User: The target is a bacterial type II toxin-antitoxin system mRNA interferase toxin of the RelE/StbE family.

Target sequence: MVLFLTKTFQKNFQKLPKNIQTKVENSLRKIHLNPYTGKKLLGELEGEFSFRLGKYRIIYFIYREKNIWIETVRHRKDVYKKK

Starting antibody Fv: VH: EVKLEESGGGLVQPGGSMKLSCAASGFTFELRFIDWVRQSPEKGLEWVAEIAAEKYGYAIHYAESVKGRFTVSRDDSKSSVYLQMNSLRAEDTGIYYCSGYFFKYWGQGTLVTVSA VL: QVVLTQSPGIMSASPGEKVTITCSASSSVSYMYWFQQKPGTSPKLWIYSTSKLASGVPARFRGSGSGTSYSLTISRMEAEDAATYYCQQRSSEEITFGGGTKLEIK

Structure prediction before any mutation:
């Protein structure tokens, strides 16, 4: 299993408060250990998942079974923001 | 809607080179992964190569049969993906498609013929 | 590399007949994808994530399977279903297709 951080995630992550950044890092370790721990999103053609961290969501997908792509981290109120 | 258009195919001798282009357009276009897939009567559909968008680190994958001979690249300013094909063999003959968004969108294909 | 073997290679079916096309993988995969292609056209994504029908695909189509054994079923053959069907896996580093099944109408 290889975990990849997208540029979009990195930009969103850098905007988070430090204490939330630490919680996100812990959440990424959980996803790495068990990629199917998140909720599978309906309507996606590939296996996209949402991991809940309080009021935040980490969106990721599994492609080629062994590659985990961390797409973004967003506050749930920012669901329509792009990038 | 997303539209894909391949170009650059034609006749080439064995050992020769050719570069294919895949131009993408559309109001809500999103380039996640773009794949090259080729088709011949003998082998059917064969996946050739994949290139990811910038946010995925431009990750690249090749089919074993083309590694070392083919290079995929992209130019985001032109919404285009390219396939540079070197050391071409008769077995590389086929219709070359570009496909996007987890194989949901396909172009109409461009014919590559490798023949003496 | 995961090799996908489709069976049969070619078949014919009368209108109203049930059709089953199989796809066997050389090692376990998480999902199977199916494409329909008619002569002179590009492949169309037909079934994704093993069992989900792509937009516009008639409800008479069904995808099923797990592990190394997958199938596409048409409950009642229609003339417009005559086409070549390809299975695809995306679980390995190298994405692979099956050899295709040409389905003809009698």
């Amino acid at each position: 299993m290889v975990l990849f951080l997208t540029k979009t995630f990195q930009k969103n992550f850098q905007k988070l408060p430090k204490n939330i950044q630490t919680k996100v890092e812990n959440s990424l370790r959980k996803i790495h250990l068990n990629p199917y721990t998140g909720k599978k999103l309906l309507g996606e053609l590939e296996g996209e998942f949402s991991f809940r961290l309080g009021k935040y969501r980490i969106i990721y997908f599994i492609y080629r079974e062994k590659n985990i792509w961390i797409e973004t981290v967003r506050h749930r109120k920012d669901v329509y923001k792009k990038k | 809607e997303v539209k894909l258009e391949e170009s650059g195919g034609g006749l080439v001798q064995p050992g020769g080179s050719m570069k294919l282009s895949c131009a993408a357009s559309g109001f809500t276009f999103e380039l996640r992964f773009i794949d090259w897939v080729r088709q011949s009567p003998e082998k059917g559909l064969e996946w050739v190569a994949e290139i990811a968008a910038e946010k995925y680190g431009y990750a690249i994958h090749y089919a074993e049969s083309v590694k070392g001979r083919f290079t995929v690249s992209r130019d985001d300013s032109k919404s285009s993906v390219y396939l540079q094909m070197n050391s071409l063999r008769a077995e590389d003959t086929g219709i070359y498609y570009c496909s996007g968004y987890f194989f949901k969108y396909w172009g109409q294909g461009t014919l590559v013929t490798v023949s003496a | 590399q995961v090799v996908l073997t489709q069976s049969p290679g070619i078949m014919s079916a009368s209108p109203g007949e049930k059709v089953t096309i199989t796809c066997s993988a050389s090692s376990s995969v998480s999902y199977m994808y199916w494409f329909q292609q008619k002569p002179g056209t590009s492949p169309k994504l037909w079934i994704y994530s093993t069992s989900k029908l792509a937009s516009g695909v008639p409800a008479r189509f069904r995808g099923s399977g797990s592990g190394t054994s997958y199938s596409l079923t048409i409950s009642r053959m229609e003339a417009e279903d005559a086409a070549t069907y390809y299975c695809q896996q995306r679980s390995s580093e190298e994405i692979t297709f099956g050899g295709g099944t040409k389905l003809e109408i009698k």

Expert: Every structure and binding outcome here is a prediction, with no measured affinity behind it.

User: Numbering each chain sequentially, what do light Tyr31Gln and light Ser92Asp do?

Expert: The starting antibody has no reliable placement on the target, so the old contacts are unknown. Computed binding hardly moves. Asp92 forms a salt bridge with target Lys66 and Gln31 grazes target Glu65, apparently to little benefit. The starting design remains the template for further swaps.

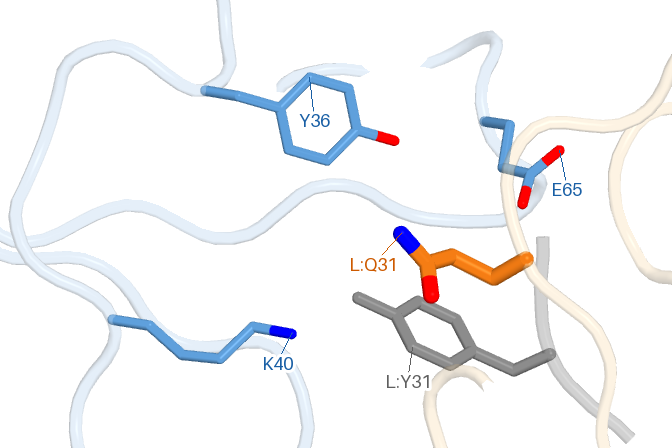
Light Tyr31Gln near target Tyr36, Lys40 and Glu65, with the old side chain gray, the new one orange and target residues blue. Dashes in these pictures mark polar contacts in a single prediction; the description keeps to bonds found in a majority of the models.

User: What about heavy Lys55Asp with light Glu93Asp?

Expert: Neither old residue has known contacts. Computed binding goes up, and this variant becomes the template. Asp55, in CDR-H2, hydrogen-bonds to the backbone of target Lys7 and Thr8 and to the Thr8 side chain. Asp93, in CDR-L3, makes a backbone hydrogen bond with target Arg64 and a salt bridge with target Lys66. A short carboxylate plausibly suits the exposed backbone amides of that helical stretch around Thr8, though either swap could contribute.

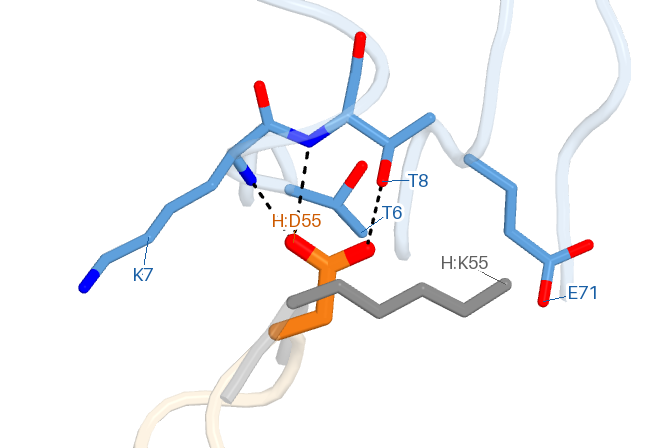
Heavy Lys55Asp with target Thr6, Lys7, Thr8 and Glu71.

User: Heavy Arg32Ala with light Asp93Glu?

Expert: Arg32, in CDR-H1, forms salt bridges with target Glu48 and Glu71, while Asp93 holds target Arg64 and Lys66. Predicted binding is about level, so the template stays. Ala32 loses the bridges, Glu93 keeps both contacts, and light Tyr31 shifts from target Glu65 to Lys40 and Glu46. The bridges may be dispensable, or their loss offset.

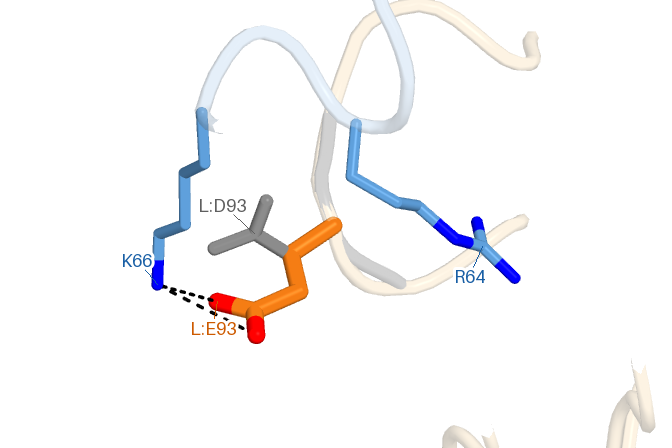
Light Asp93Glu with target Arg64 and Lys66, the old binder overlaid on the new pose.

User: Suppose heavy Asp55Trp goes with light Asp93Trp.

Expert: Asp55 grips target Lys7 and Thr8, and Asp93 engages target Arg64 and Lys66. The variant is expected to be a much weaker binder and is dropped. It cannot be placed reliably, perhaps because bulky rings fit poorly where small polar groups sat.

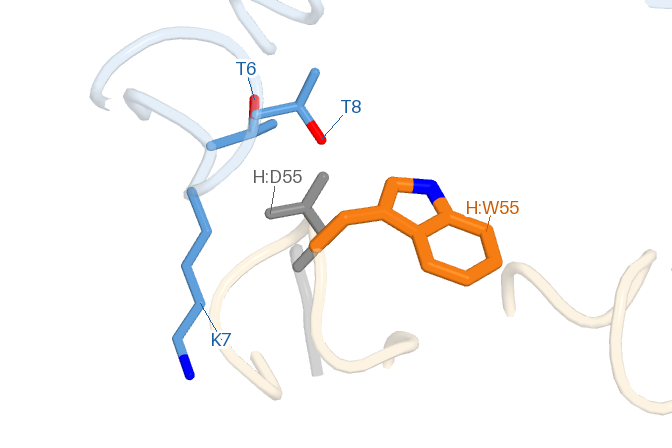
Heavy Asp55Trp with target Thr6, Lys7 and Thr8.

User: And heavy Asp55Tyr with light Asp93Trp?

Expert: The same two sets of aspartate contacts are at stake. Computed binding goes down sharply, leaving no dependable pose, and the template stands. Both aromatic variants carry light Trp93, so the heavy swap cannot be blamed alone.

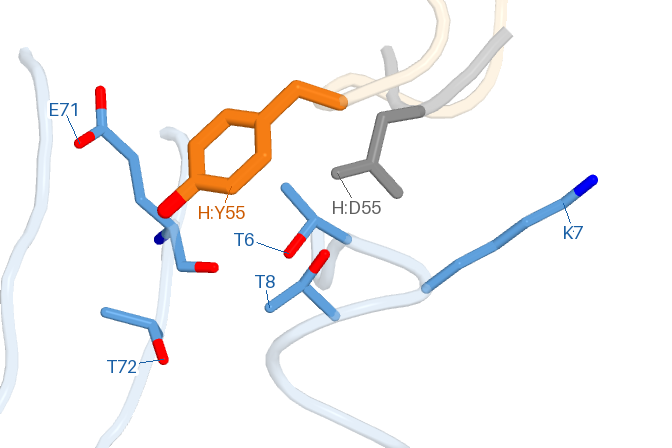
Heavy Asp55Tyr with target Thr6, Lys7, Thr8, Glu71 and Thr72.

User: How does heavy Arg32Ala fare with heavy Asp55Gln?

Expert: Arg32 pairs with target Glu48 and Glu71, and Asp55 with target Lys7 and Thr8. The prediction is a weaker binder with an uncertain placement, so neither swap is kept. Since Ala32 is tolerated in an earlier variant, suspicion falls on Gln55, which may be too long for those hydrogen bonds.

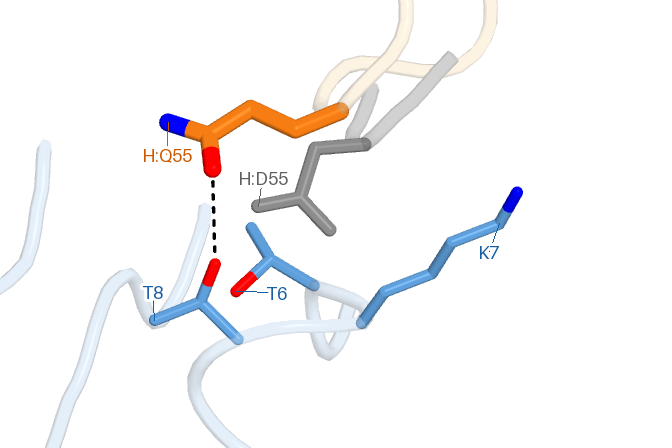
Heavy Asp55Gln with target Thr6, Lys7 and Thr8.

User: Heavy Asp55Thr with heavy Lys104Tyr?

Expert: Asp55 bonds to target Lys7 and Thr8, whereas Lys104, in CDR-H3, has no lasting contact. Computed binding goes down, the pose is unsettled, and the template is retained. Branched threonine may not reach where aspartate does, although Tyr104 could also be responsible.

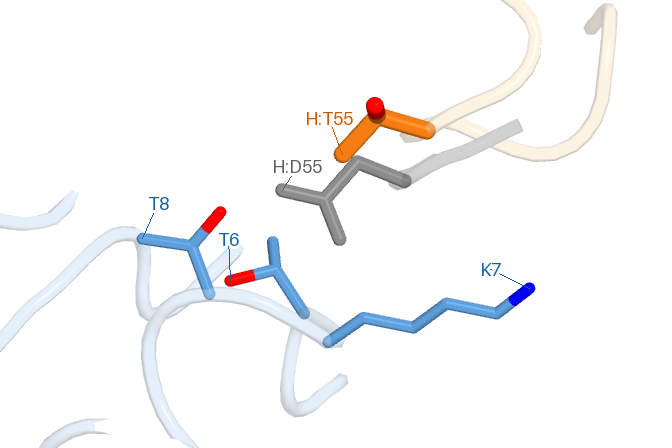
Heavy Asp55Thr with target Thr6, Lys7 and Thr8.

User: What happens with heavy Asp55Lys and light Tyr31Leu?

Expert: Asp55 has its hydrogen bonds to target Lys7 and Thr8, and Tyr31, in CDR-L1, rests against target Glu65. This variant is expected to be a weaker binder and is set aside, with no clear placement. Lysine cannot accept hydrogen bonds and may repel target Lys7, but losing the tyrosine could matter too.

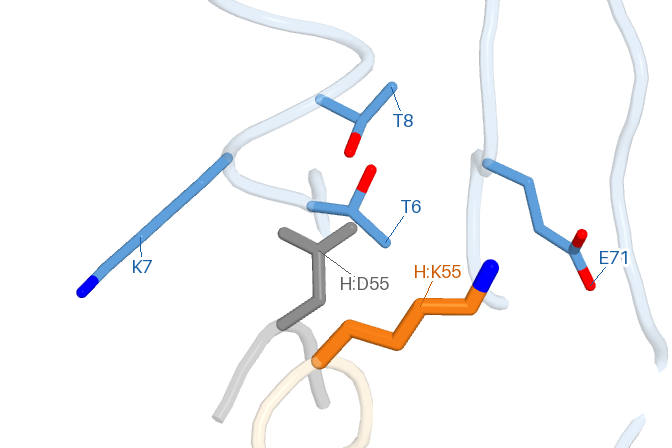
Heavy Asp55Lys with target Thr6, Lys7, Thr8 and Glu71.

User: Light Ser30Arg with light Ser92Glu?

Expert: Ser30 only brushes target Glu65, and Ser92 makes a backbone hydrogen bond with target Arg64. Computed binding is essentially unchanged, as is the template. Arg30 hydrogen-bonds to target Tyr36 and Glu65, but Glu92 merely skims target Arg64, and light Tyr31 leaves Glu65. Gains and losses may cancel.

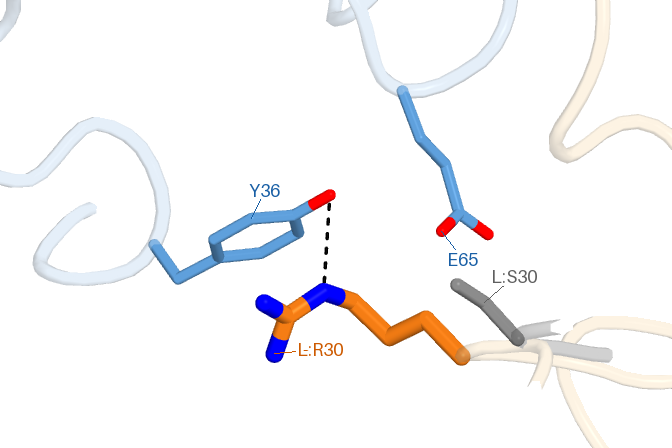
Light Ser30Arg with target Tyr36 and Glu65.

User: What of heavy Asp55Asn with light Asp93Glu?

Expert: The aspartates hold target Lys7 and Thr8, and target Arg64 and Lys66, respectively. The variant is expected to bind about as well, and the template stays. Asn55 preserves the hydrogen bonds and lies against target Thr6, while Glu93 keeps Arg64 but loses the Lys66 bridge. Asparagine closely matches aspartate's shape, suggesting that geometry matters more than charge at heavy 55.

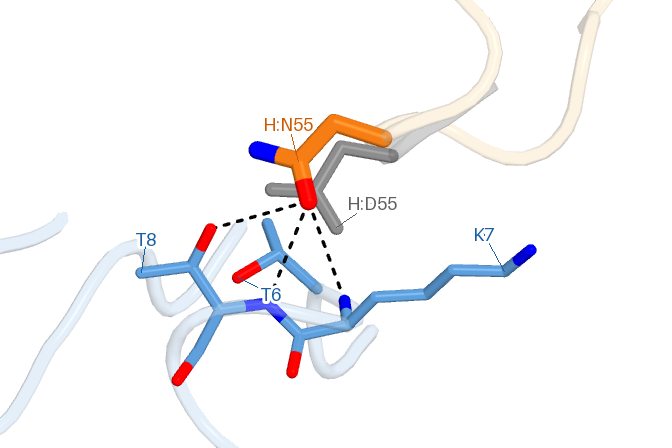
Heavy Asp55Asn with target Thr6, Lys7 and Thr8.

User: Light Ser30Lys with light Ser91Gln?

Expert: Ser30 is just within reach of target Glu65, and Ser91, in CDR-L3, hydrogen-bonds to it. Predicted binding holds steady, and neither swap is adopted. Lys30 leans on target Tyr36, Gln91 touches Glu65 without that bond, and light Ser49 gains a hydrogen bond to target Lys40. It looks like an even trade.

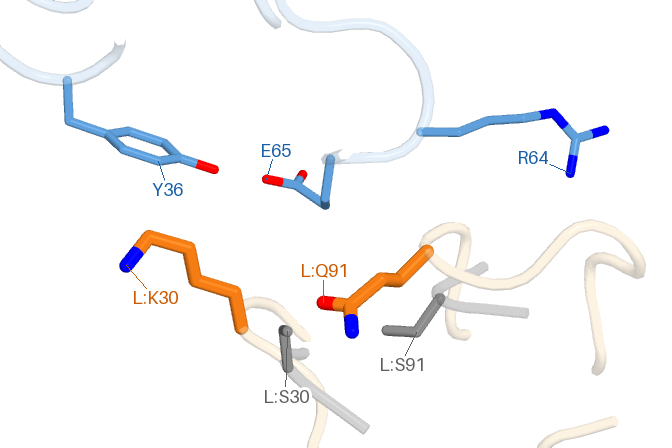
Light Ser91Gln and Ser30Lys with target Tyr36, Arg64 and Glu65.

User: Light Ser91Glu with light Asp93Glu?

Expert: Ser91 bonds to target Glu65, and Asp93 to target Arg64 and Lys66. Computed binding goes up, making this the new template. Glu91 lies against Glu65 and Lys66, with a backbone hydrogen bond to the latter, and Glu93 retains only Arg64. Light Tyr33 now hydrogen-bonds to Glu65, while heavy Phe29 and Arg32 meet target Lys82 and Phe61, respectively. An acid may suit the neighbourhood of Lys66, but Glu91 forms no salt bridge, so the gain may reflect a broader resettling.

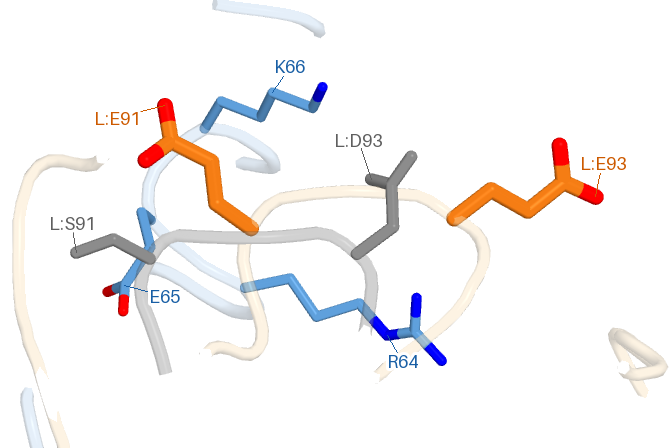
Light Ser91Glu and Asp93Glu with target Arg64, Glu65 and Lys66.

User: Heavy Phe33Ser with light Ile95Ser?

Expert: Phe33, in CDR-H1, sits against target Phe61 and Tyr63, and Ile95, in CDR-L3, against target Arg64. A far weaker binder is expected, with no trustworthy pose, so both swaps are discarded. Serines probably leave gaps where nonpolar side chains covered the target's rings and the arginine's stalk, though their shares cannot be separated.

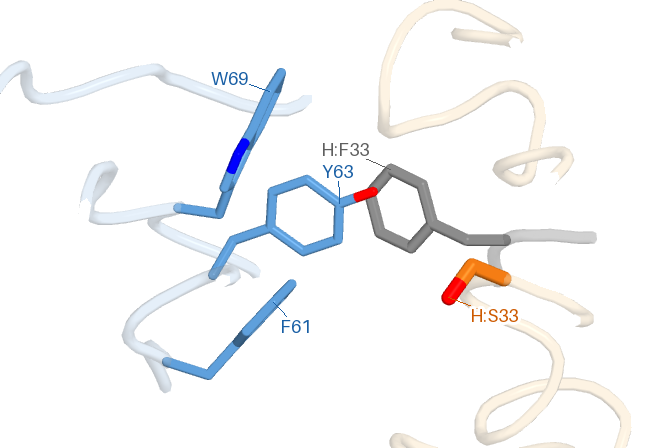
Heavy Phe33Ser with target Phe61, Tyr63 and Trp69.

User: Heavy Ile34Met with light Lys52Phe?

Expert: Ile34 has no regular target contact, and Lys52, in CDR-L2, sits near the like charge of target Lys40. Computed binding goes up greatly, and the variant becomes the template. Phe52 rests on Lys40, while Met34 still stays clear of the target. Heavy Tyr101 gains a hydrogen bond to target Glu48, and heavy Lys104 one to the backbone of target Glu44. The recent heavy Phe29 and Arg32 contacts disappear, as does a salt bridge from heavy Glu54 to target Lys7. Replacing repulsion with nonpolar contact plausibly helps, but Met34 could act indirectly.

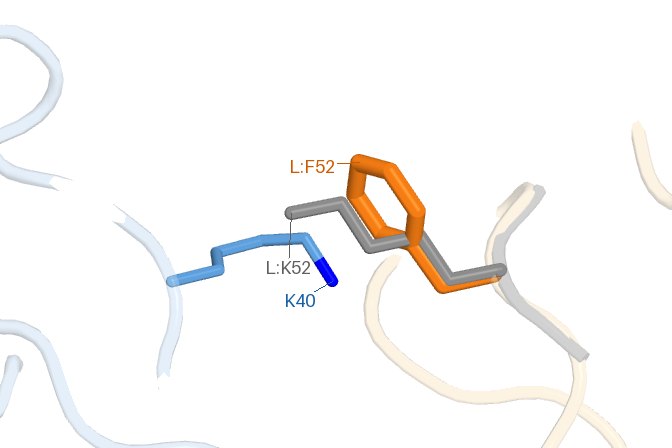
Light Lys52Phe with target Lys40, the old binder overlaid on the new pose.

User: Light Arg90Asp with light Ile95Ala?

Expert: Arg90, in CDR-L3, lightly contacts target Arg64 and Glu65, and Ile95 lies along Arg64. Computed binding goes down steeply and the placement becomes unreliable, so the template stays. Shrinking Ile95 again accompanies a large loss, suggesting its bulk matters, though the charge reversal near Glu65 may also hurt.

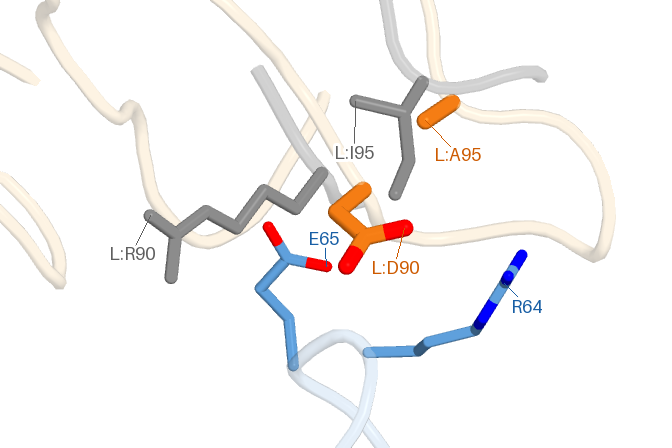
Light Arg90Asp and Ile95Ala with target Arg64 and Glu65.

User: Which design is best overall?

Expert: The template carrying heavy Ile34Met and Lys55Asp with light Lys52Phe and Ser91Glu, light 93 having returned to glutamate. It is expected to be a much stronger binder than the start.

Final sequences: VH: EVKLEESGGGLVQPGGSMKLSCAASGFTFELRFMDWVRQSPEKGLEWVAEIAAEDYGYAIHYAESVKGRFTVSRDDSKSSVYLQMNSLRAEDTGIYYCSGYFFKYWGQGTLVTVSA VL: QVVLTQSPGIMSASPGEKVTITCSASSSVSYMYWFQQKPGTSPKLWIYSTSFLASGVPARFRGSGSGTSYSLTISRMEAEDAATYYCQQRESEEITFGGGTKLEIK

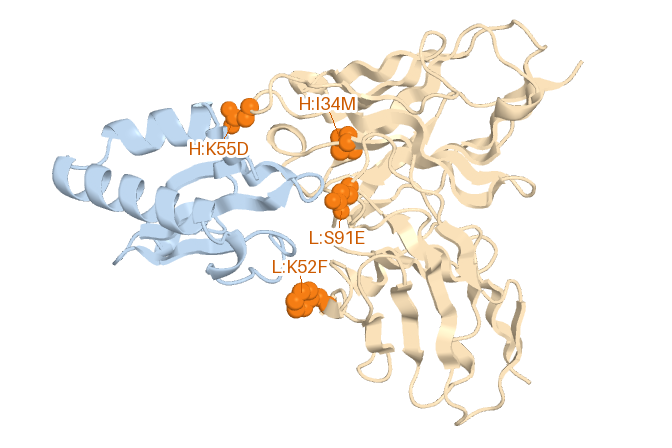
The whole final complex, with the target pale blue, the binder pale orange and side chains that differ from the start as orange spheres.

User: What does this target want from a binder?

Expert: The predictions favor aspartate or asparagine at heavy 55, hydrogen-bonding to target Lys7 and Thr8. They favor aromatic cover from heavy Phe33, Tyr56 and Phe102 over the patch formed by target Phe61, Tyr63 and Trp69. Target Arg64 takes a salt bridge from heavy Glu50, nonpolar bulk from light Ile95 and backbone hydrogen bonds from light 92 and 93, where 93 can be either acid. Light Glu91, Tyr31 and Tyr33 gather around target Glu65, and light Phe52 covers target Lys40. Heavy Tyr101 and Lys104 hydrogen-bond to the target's acidic loop from Glu44 to Glu48, while heavy Arg32's salt bridges seem less essential.

With the caution that every swap comes paired, the predictions argue against long, branched or aromatic residues at heavy 55, tryptophan at light 93, small residues at heavy 33 or light 95, aspartate at light 90, and a positive charge facing target Lys40.